Side chains at the interface of a minibinder and a Helicobacter restriction endonuclease

The target is a type II restriction endonuclease from Helicobacter, or possibly one domain of it. Its site is mostly helical, with hydrophobic side chains, several acidic residues and some adjoining loops.

Target sequence: MQGISYMIDSTNKALSDEIISLVEQILDSKAKDPTTDTKELESKIDNLVYKLYNLTESEIKTIEGK

The starting minibinder, 79 residues long, is our first lead: QLLLRFQKALGLWFRRKARKNPKLSPEQKRIFLRMIREHKIFLENIKEYVQKMDDEDIKELHKEVSEEFDELEKIYEKN

Predicted starting complex, target first:
């Protein structure tokens, strides 16, 4: 029920901007060197996405295969 | 336009997750598909608004992102 509203909320705008920035950093790093280790950036993106969707700790463990 | 860039960034995230996890449990599929379907609903809800804009770049971006999430849904259902 809240899926659409999360994209309009000003708090979610800040999360959205950060996700975009991190994805662009990964793409840029990989373009320069495809073997670049981007695990730290990917982890940050994962946490922001989980926050954006308000996933529970159980749902997060499920997605991560834990 | 900013919202569409965000949707494109999330599309890339979903593709990477699918690549890293080629076999998903039914519970994993349910969570990912719920997230993907929320994006599809959002893209459909703004479609009329985007179509009324006099900006072909935004219309093309909306089309590309909509097609990406349609394909993502198929990928996650298949896994």
């Amino acid at each position: 029920m809240q899926g659409i509203s999360y994209m309009i909320d000003s708090t979610n705008k800040a999360l959205s901007d950060e996700i975009i920035s991190l994805v662009e950093q990964i793409l840029d790093s990989k373009a320069k060197d495809p073997t670049t280790d981007t695990k730290e950036l990917e982890s940050k993106i994962d946490n922001l996405v989980y926050k954006l969707y308000n996933l529970t700790e159980s749902e997060i463990k499920t997605i991560e295969g834990k | 336009q900013l919202l569409l860039r965000f949707q494109k960034a999330l599309g890339l995230w979903f593709r990477r997750k699918a690549r890293k996890n080629p076999k998903l449990s039914p519970e994993q599929k349910r969570i990912f598909l719920r997230m993907i379907r929320e994006h599809k609903i959002f893209l459909e809800n703004i479609k009329e608004y985007v179509q009324k804009m006099d900006d072909e770049d935004i219309k093309e971006l909306h089309k590309e992102v909509s097609e990406e999430f349609d394909e993502l849904e198929k990928i996650y259902e298949k896994n």

All structures and binding outcomes here come from computation, with nothing measured. Each design is made from the current lead, the best so far, and compared with it.

1. Problem: Is lysine in place of the binder's Glu38 likely to strengthen binding? Solution: No, it is probably neutral. Glu38, on helix 2, only grazes target Tyr53, whereas lysine rests against that ring. Neither the closer contact nor the reversed charge brings an evident benefit, so the lead stays.

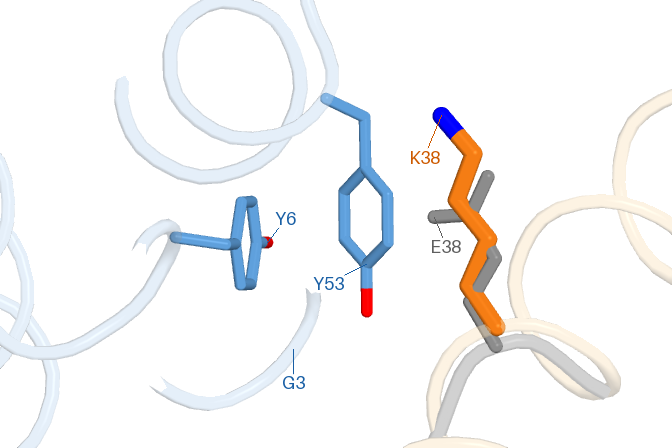
Lysine in place of Glu38, with the old side chain gray, the new one orange, and target Gly3, Tyr6 and Tyr53 blue. These views use one predicted model apiece and draw its polar contacts as dashes; the description keeps to bonds found in a majority of the models.

2. Problem: What does tryptophan in place of Leu2 do to affinity for the target? Solution: Nothing meaningful; predicted affinity holds steady. Near the start of helix 1, leucine brushes target Lys13, Asp17 and Ile20. The larger ring settles against target Lys13 and Ser16, but binder Phe42 loses contact with target Met7. Gain and loss may cancel, and Leu2 remains.

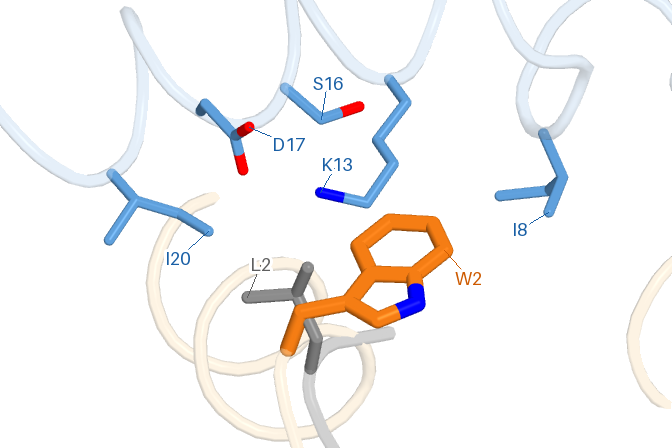
Tryptophan in place of Leu2, near target Lys13, Ser16, Asp17 and Ile20.

3. Problem: What is the verdict on tryptophan in place of Gln28 together with tyrosine in place of Ile31? Solution: Detrimental, by prediction. On helix 2, Gln28 hydrogen-bonds to the backbone of target Thr62 and Ile63, while Ile31 lies against both and against target Glu59. The mutant cannot be placed reliably on the target, so its contacts are unknown. Two bulky rings may overcrowd this patch, though either could be responsible. Neither is kept.

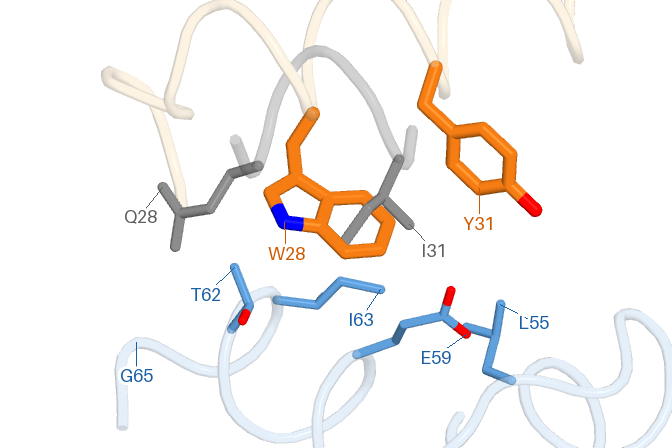
Tryptophan in place of Gln28 and tyrosine in place of Ile31, with target Glu59, Thr62 and Ile63.

4. Problem: How does aspartate in place of Leu12 look for binding? Solution: Unremarkable, with modelled binding about unchanged. This helix 1 leucine skims target Val23 and Leu27, while the short, charged aspartate finds no lasting partner. Elsewhere, binder Leu10, Trp13 and Met35 pick up target Leu52, Tyr50 and Leu55 respectively, perhaps offsetting a small loss. The lead stands.

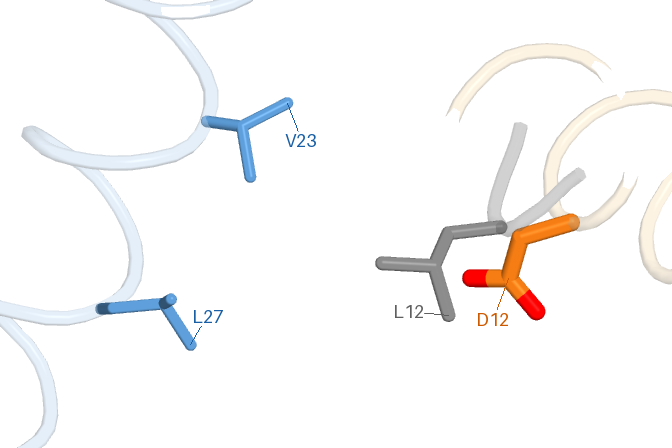
Aspartate in place of Leu12, with target Val23 and Leu27.

5. Problem: Can you work out how leucine in place of Phe6 affects recognition of the target? Solution: Recognition is predicted to improve. From helix 1, phenylalanine meets target Met7, Ser16, Ile19, Ile20 and Leu52. Leucine keeps all but Leu52, and binder Phe42 parts from target Met7. Lost contacts do not explain a gain, but a smaller, branched side chain may fit this largely hydrophobic spot more comfortably. This becomes the current lead.

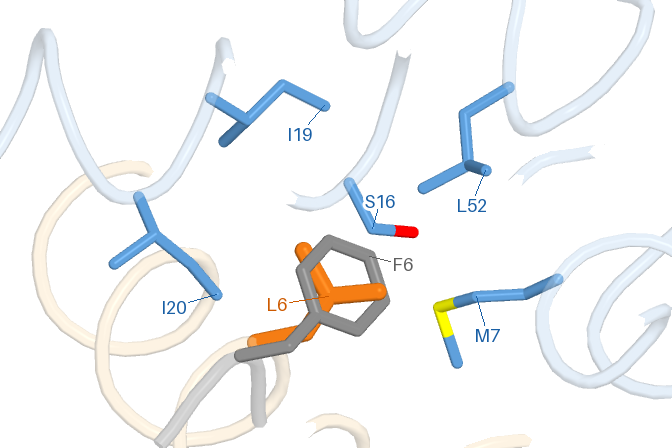
Leucine in place of Phe6, among target Met7, Ser16, Ile19, Ile20 and Leu52.

6. Problem: Are tryptophan in place of Leu12 and glutamate in place of Phe42 likely to strengthen binding? Solution: Yes, likely. In the current lead, Leu12 rests on target Val23 and Leu27; tryptophan covers Val23 and Ile26. On helix 2, glutamate touches target Ile4 as phenylalanine does, while binder Trp13 loses target Ile45. A broad ring on hydrophobic side chains is a plausible source of the gain, but the two effects cannot be separated. Both mutations carry forward.

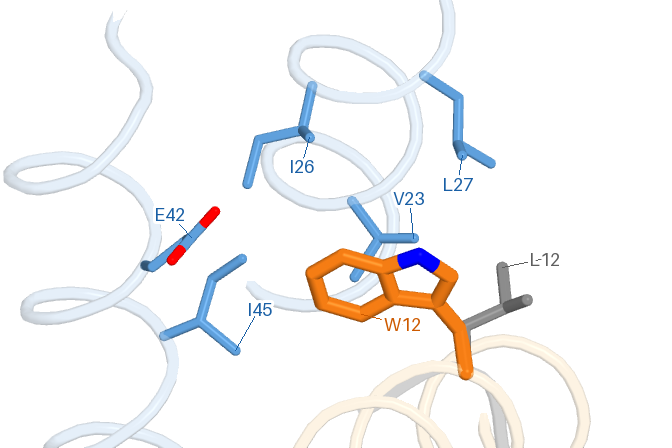
Tryptophan in place of Leu12, near target Val23, Ile26 and Leu27.

7. Problem: What does glycine in place of Asn45 do to affinity? Solution: Computed affinity hardly moves. This helix 2 asparagine makes only glancing contact with target Met1, and glycine does much the same with target Ile4. The position seems too peripheral for its side chain to matter much, and Asn45 stays.

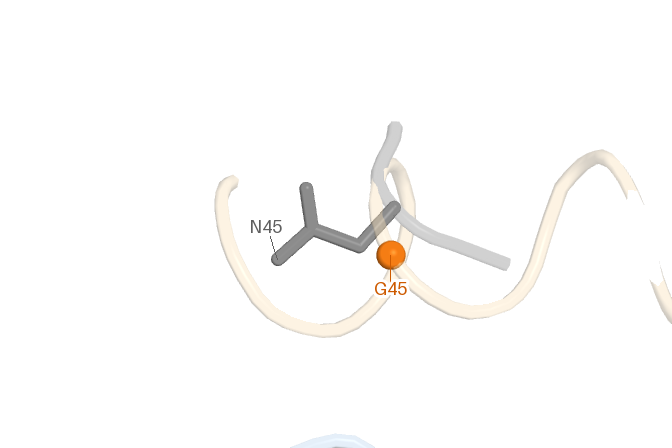
Glycine in place of Asn45, with no target residue near enough to draw.

8. Problem: What is the verdict on lysine in place of Arg16? Solution: Neutral, as modelled. Either side chain reaches from helix 1 to lie against target Glu42 and form a salt bridge with it. A positive charge on a long, flexible arm appears sufficient, and the current lead retains arginine.

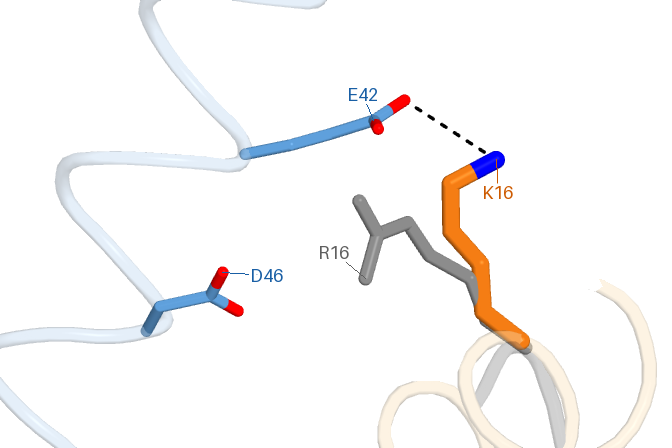
Lysine in place of Arg16, with target Glu42 and Asp46.

9. Problem: How does valine in place of His39 look for binding? Solution: Promising: predicted binding improves. Histidine, on helix 2, contacts target Ile4 and Tyr53 and hydrogen-bonds to the latter. Valine scarcely reaches target Tyr6 and Tyr53, but binder Met35 now makes a backbone hydrogen bond to target Tyr53 and touches target Leu55. The smaller residue may let its helix settle more favorably, so it pays to look beyond the mutated position. Val39 joins the lead.

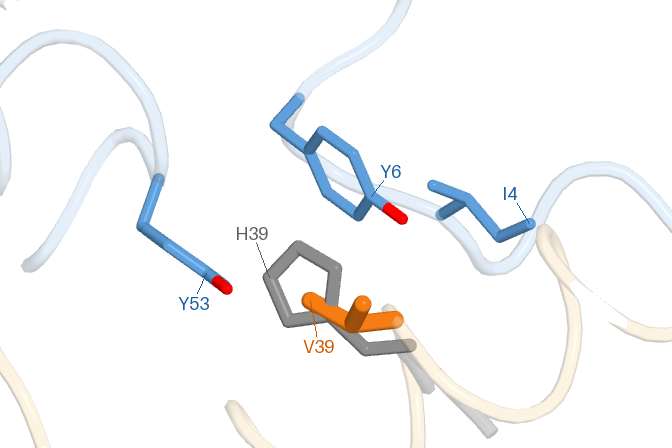
Valine in place of His39, near target Ile4, Tyr6 and Tyr53.

10. Problem: How would you expect leucine in place of Ala9 to affect recognition? Solution: Recognition is predicted to suffer. Alanine, on helix 1, already sits against target Ile20 and Val23, and leucine finds no additional partner. Its extra bulk probably crowds a place where the helices approach closely. Ala9 is retained.

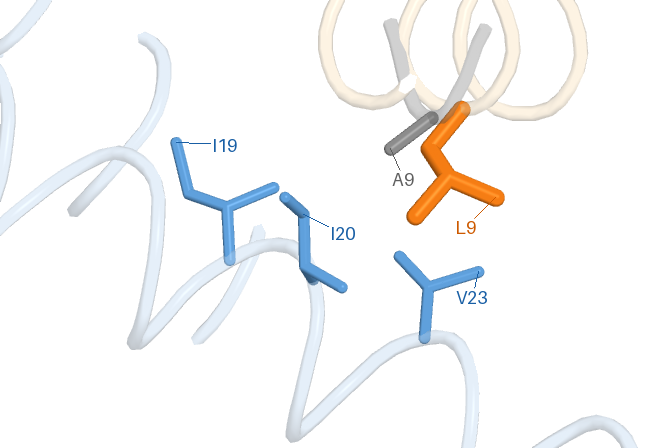
Leucine in place of Ala9, with target Ile19, Ile20 and Val23.

11. Problem: Are histidine in place of Gln28 and phenylalanine in place of Glu42 likely to strengthen binding? Solution: No, they probably weaken it. Histidine leans on target Ile63 but lacks glutamine's hydrogen bonds to the backbone of target Thr62 and Ile63. Phenylalanine meets target Ile4 more faintly than glutamate does, and binder Arg16 no longer nestles against target Glu42. The missing hydrogen bonds are a reasonable suspect, although neither mutation is tested alone. Both are dropped.

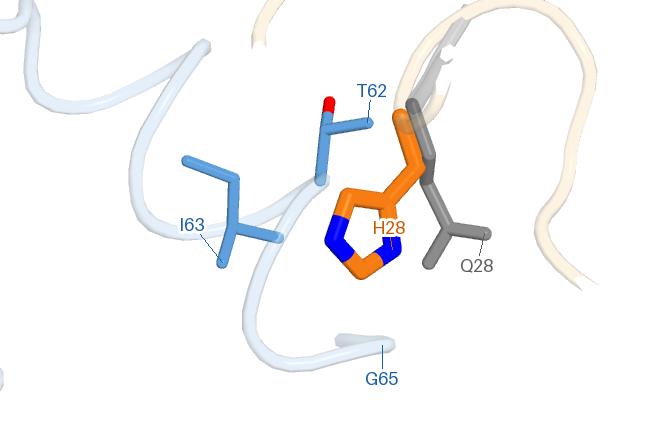
Histidine in place of Gln28, near target Thr62, Ile63 and Gly65.

12. Problem: What do alanine in place of Leu2 and leucine in place of Val39 do to affinity? Solution: They lower the computed affinity. Leu2 now lies against target Lys13 and Ser16, whereas alanine merely brushes target Ile20. Leu39 trades valine's faint tyrosine contacts for target Ile4. Binder Leu6 and Glu38 gain target Met7 and Ile4 respectively, but binder Leu10 loses target Tyr53. The cost could come from shortening one side chain, enlarging the other, or both. The lead is unchanged.

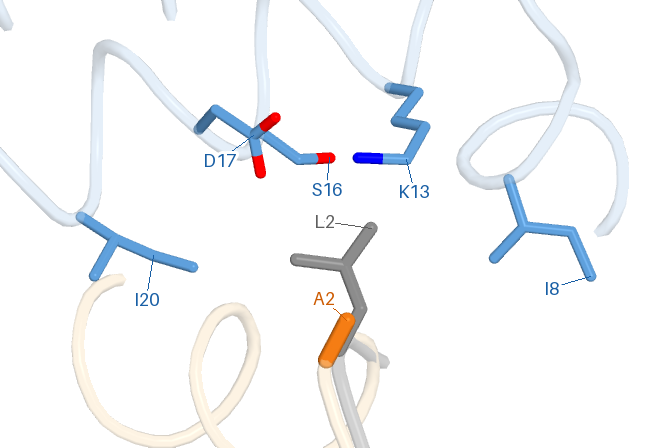
Alanine in place of Leu2, with target Lys13, Ser16 and Ile20.

13. Problem: What is the verdict on phenylalanine in place of Leu10? Solution: Detrimental to modelled binding. Leucine, on helix 1, sits among target Val49, Leu52 and Tyr53. Phenylalanine keeps these and adds target Ile4, while binder Arg16 gains a salt bridge to target Asp46. The contacts do not account for the decline; perhaps the rigid ring fits with some strain. Leu10 stays.

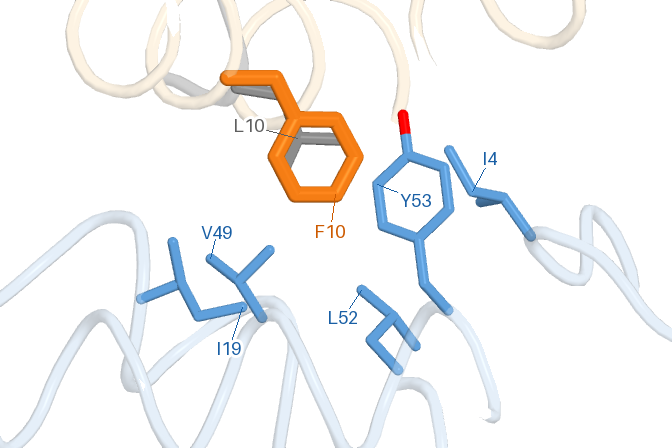
Phenylalanine in place of Leu10, among target Ile4, Val49, Leu52 and Tyr53.

14. Problem: How does methionine in place of Leu2 look for binding? Solution: Much the same, by prediction. Methionine keeps leucine's contact with target Lys13 and gives up Ser16. Together with the tryptophan result, this suggests that the end of helix 1 accepts various sizeable hydrophobic residues. The current lead keeps leucine.

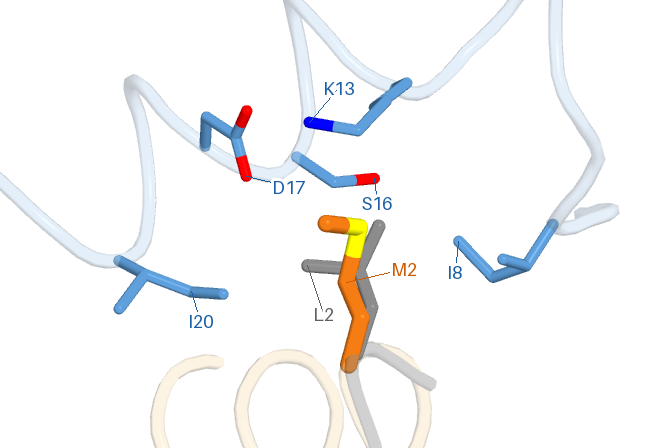
Methionine in place of Leu2, near target Lys13 and Ser16.

15. Problem: Can you work out how alanine in place of Glu27 and asparagine in place of Lys78 affect recognition? Solution: Predicted recognition improves. Position 27, on helix 2, only grazes target Thr62 before and after, and position 78, on helix 3, has no stable target contact in either form. Binder Arg16 loses its close packing with target Glu42 but keeps the salt bridge. These contacts leave the gain unexplained. Removing a negative charge near an acidic surface might help, but neither mutation can be credited alone. Both are kept.

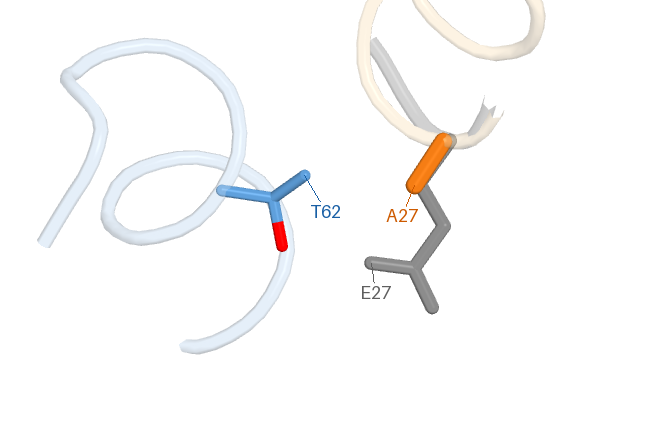
Alanine in place of Glu27, with target Thr62.

16. Problem: Is asparagine in place of Met35 likely to strengthen binding? Solution: No, it is predicted to weaken it greatly. From helix 2, methionine lies across target Tyr53 and Leu55 and makes a backbone hydrogen bond to Tyr53. The shorter, polar asparagine still touches Tyr53 but loses both Leu55 and that bond. Binder Trp12, Phe14 and Arg16 gain contacts with target Ile45, Tyr53 and Glu42 respectively, without making up the loss. A long nonpolar side chain seems to anchor this helix, and Met35 stays.

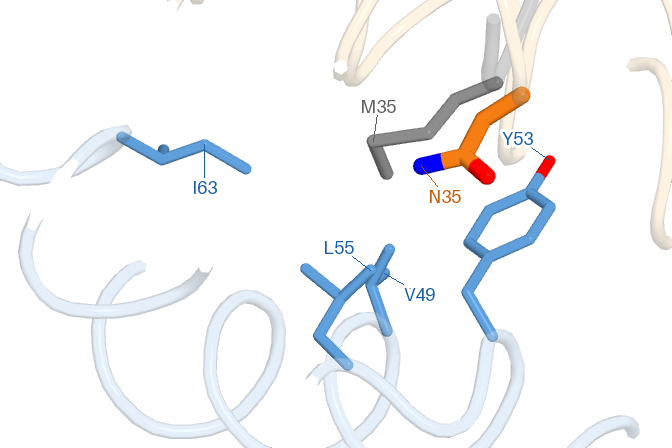
Asparagine in place of Met35, among target Val49, Tyr53, Leu55 and Ile63.

The best overall is design 15, which carries Leu6, Trp12, Ala27, Val39, Glu42 and Asn78. It is predicted to bind far better than the start, and its interface is modelled with confidence.

Its sequence: QLLLRLQKALGWWFRRKARKNPKLSPAQKRIFLRMIREVKIELENIKEYVQKMDDEDIKELHKEVSEEFDELEKIYENN

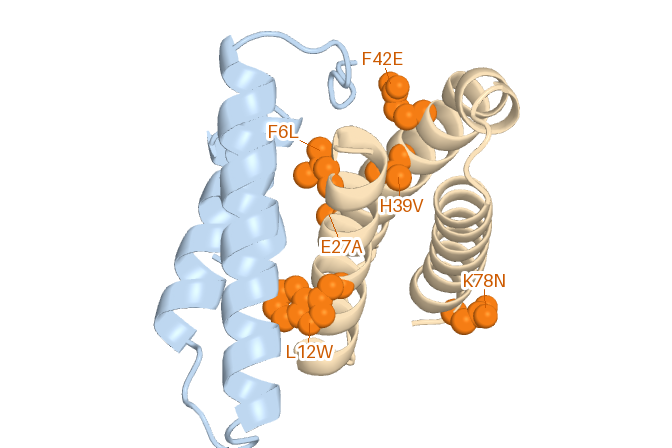
The final complex, with the target pale blue, the binder pale orange and the side chains that differ from the start as orange spheres.

So what does this target want from a binder? Along helix 1, the predictions favor a hydrophobic face with carefully matched sizes: Leu6 against target Ser16, Ile19 and Leu52, small Ala9 against target Ile20 and Val23, and Leu10 against target Val49, Leu52 and Tyr53. There is room for large rings further along, where Trp12 covers target Val23 and Ile26, and Trp13 meets target Ile45, Val49 and Tyr50 while hydrogen-bonding to Asp46. Positive charges complete this face, with binder Arg5, Arg16 and Lys17 pairing with target Glu24, Glu42 and Asp46 respectively. Of those three, only position 16 is varied, and lysine serves about as well there.

On helix 2, the predictions favor long, nonpolar Met35 against target Tyr53 and Leu55, and a compact valine at 39. They also support keeping Gln28 bonded to the backbone of target Thr62 and Ile63, with Ile31 alongside and Arg34 paired with target Glu59. They argue against extra bulk at binder positions 6, 9 and 10, more tentatively against rings at 28 and 31, and most strongly against a short polar residue such as asparagine at 35.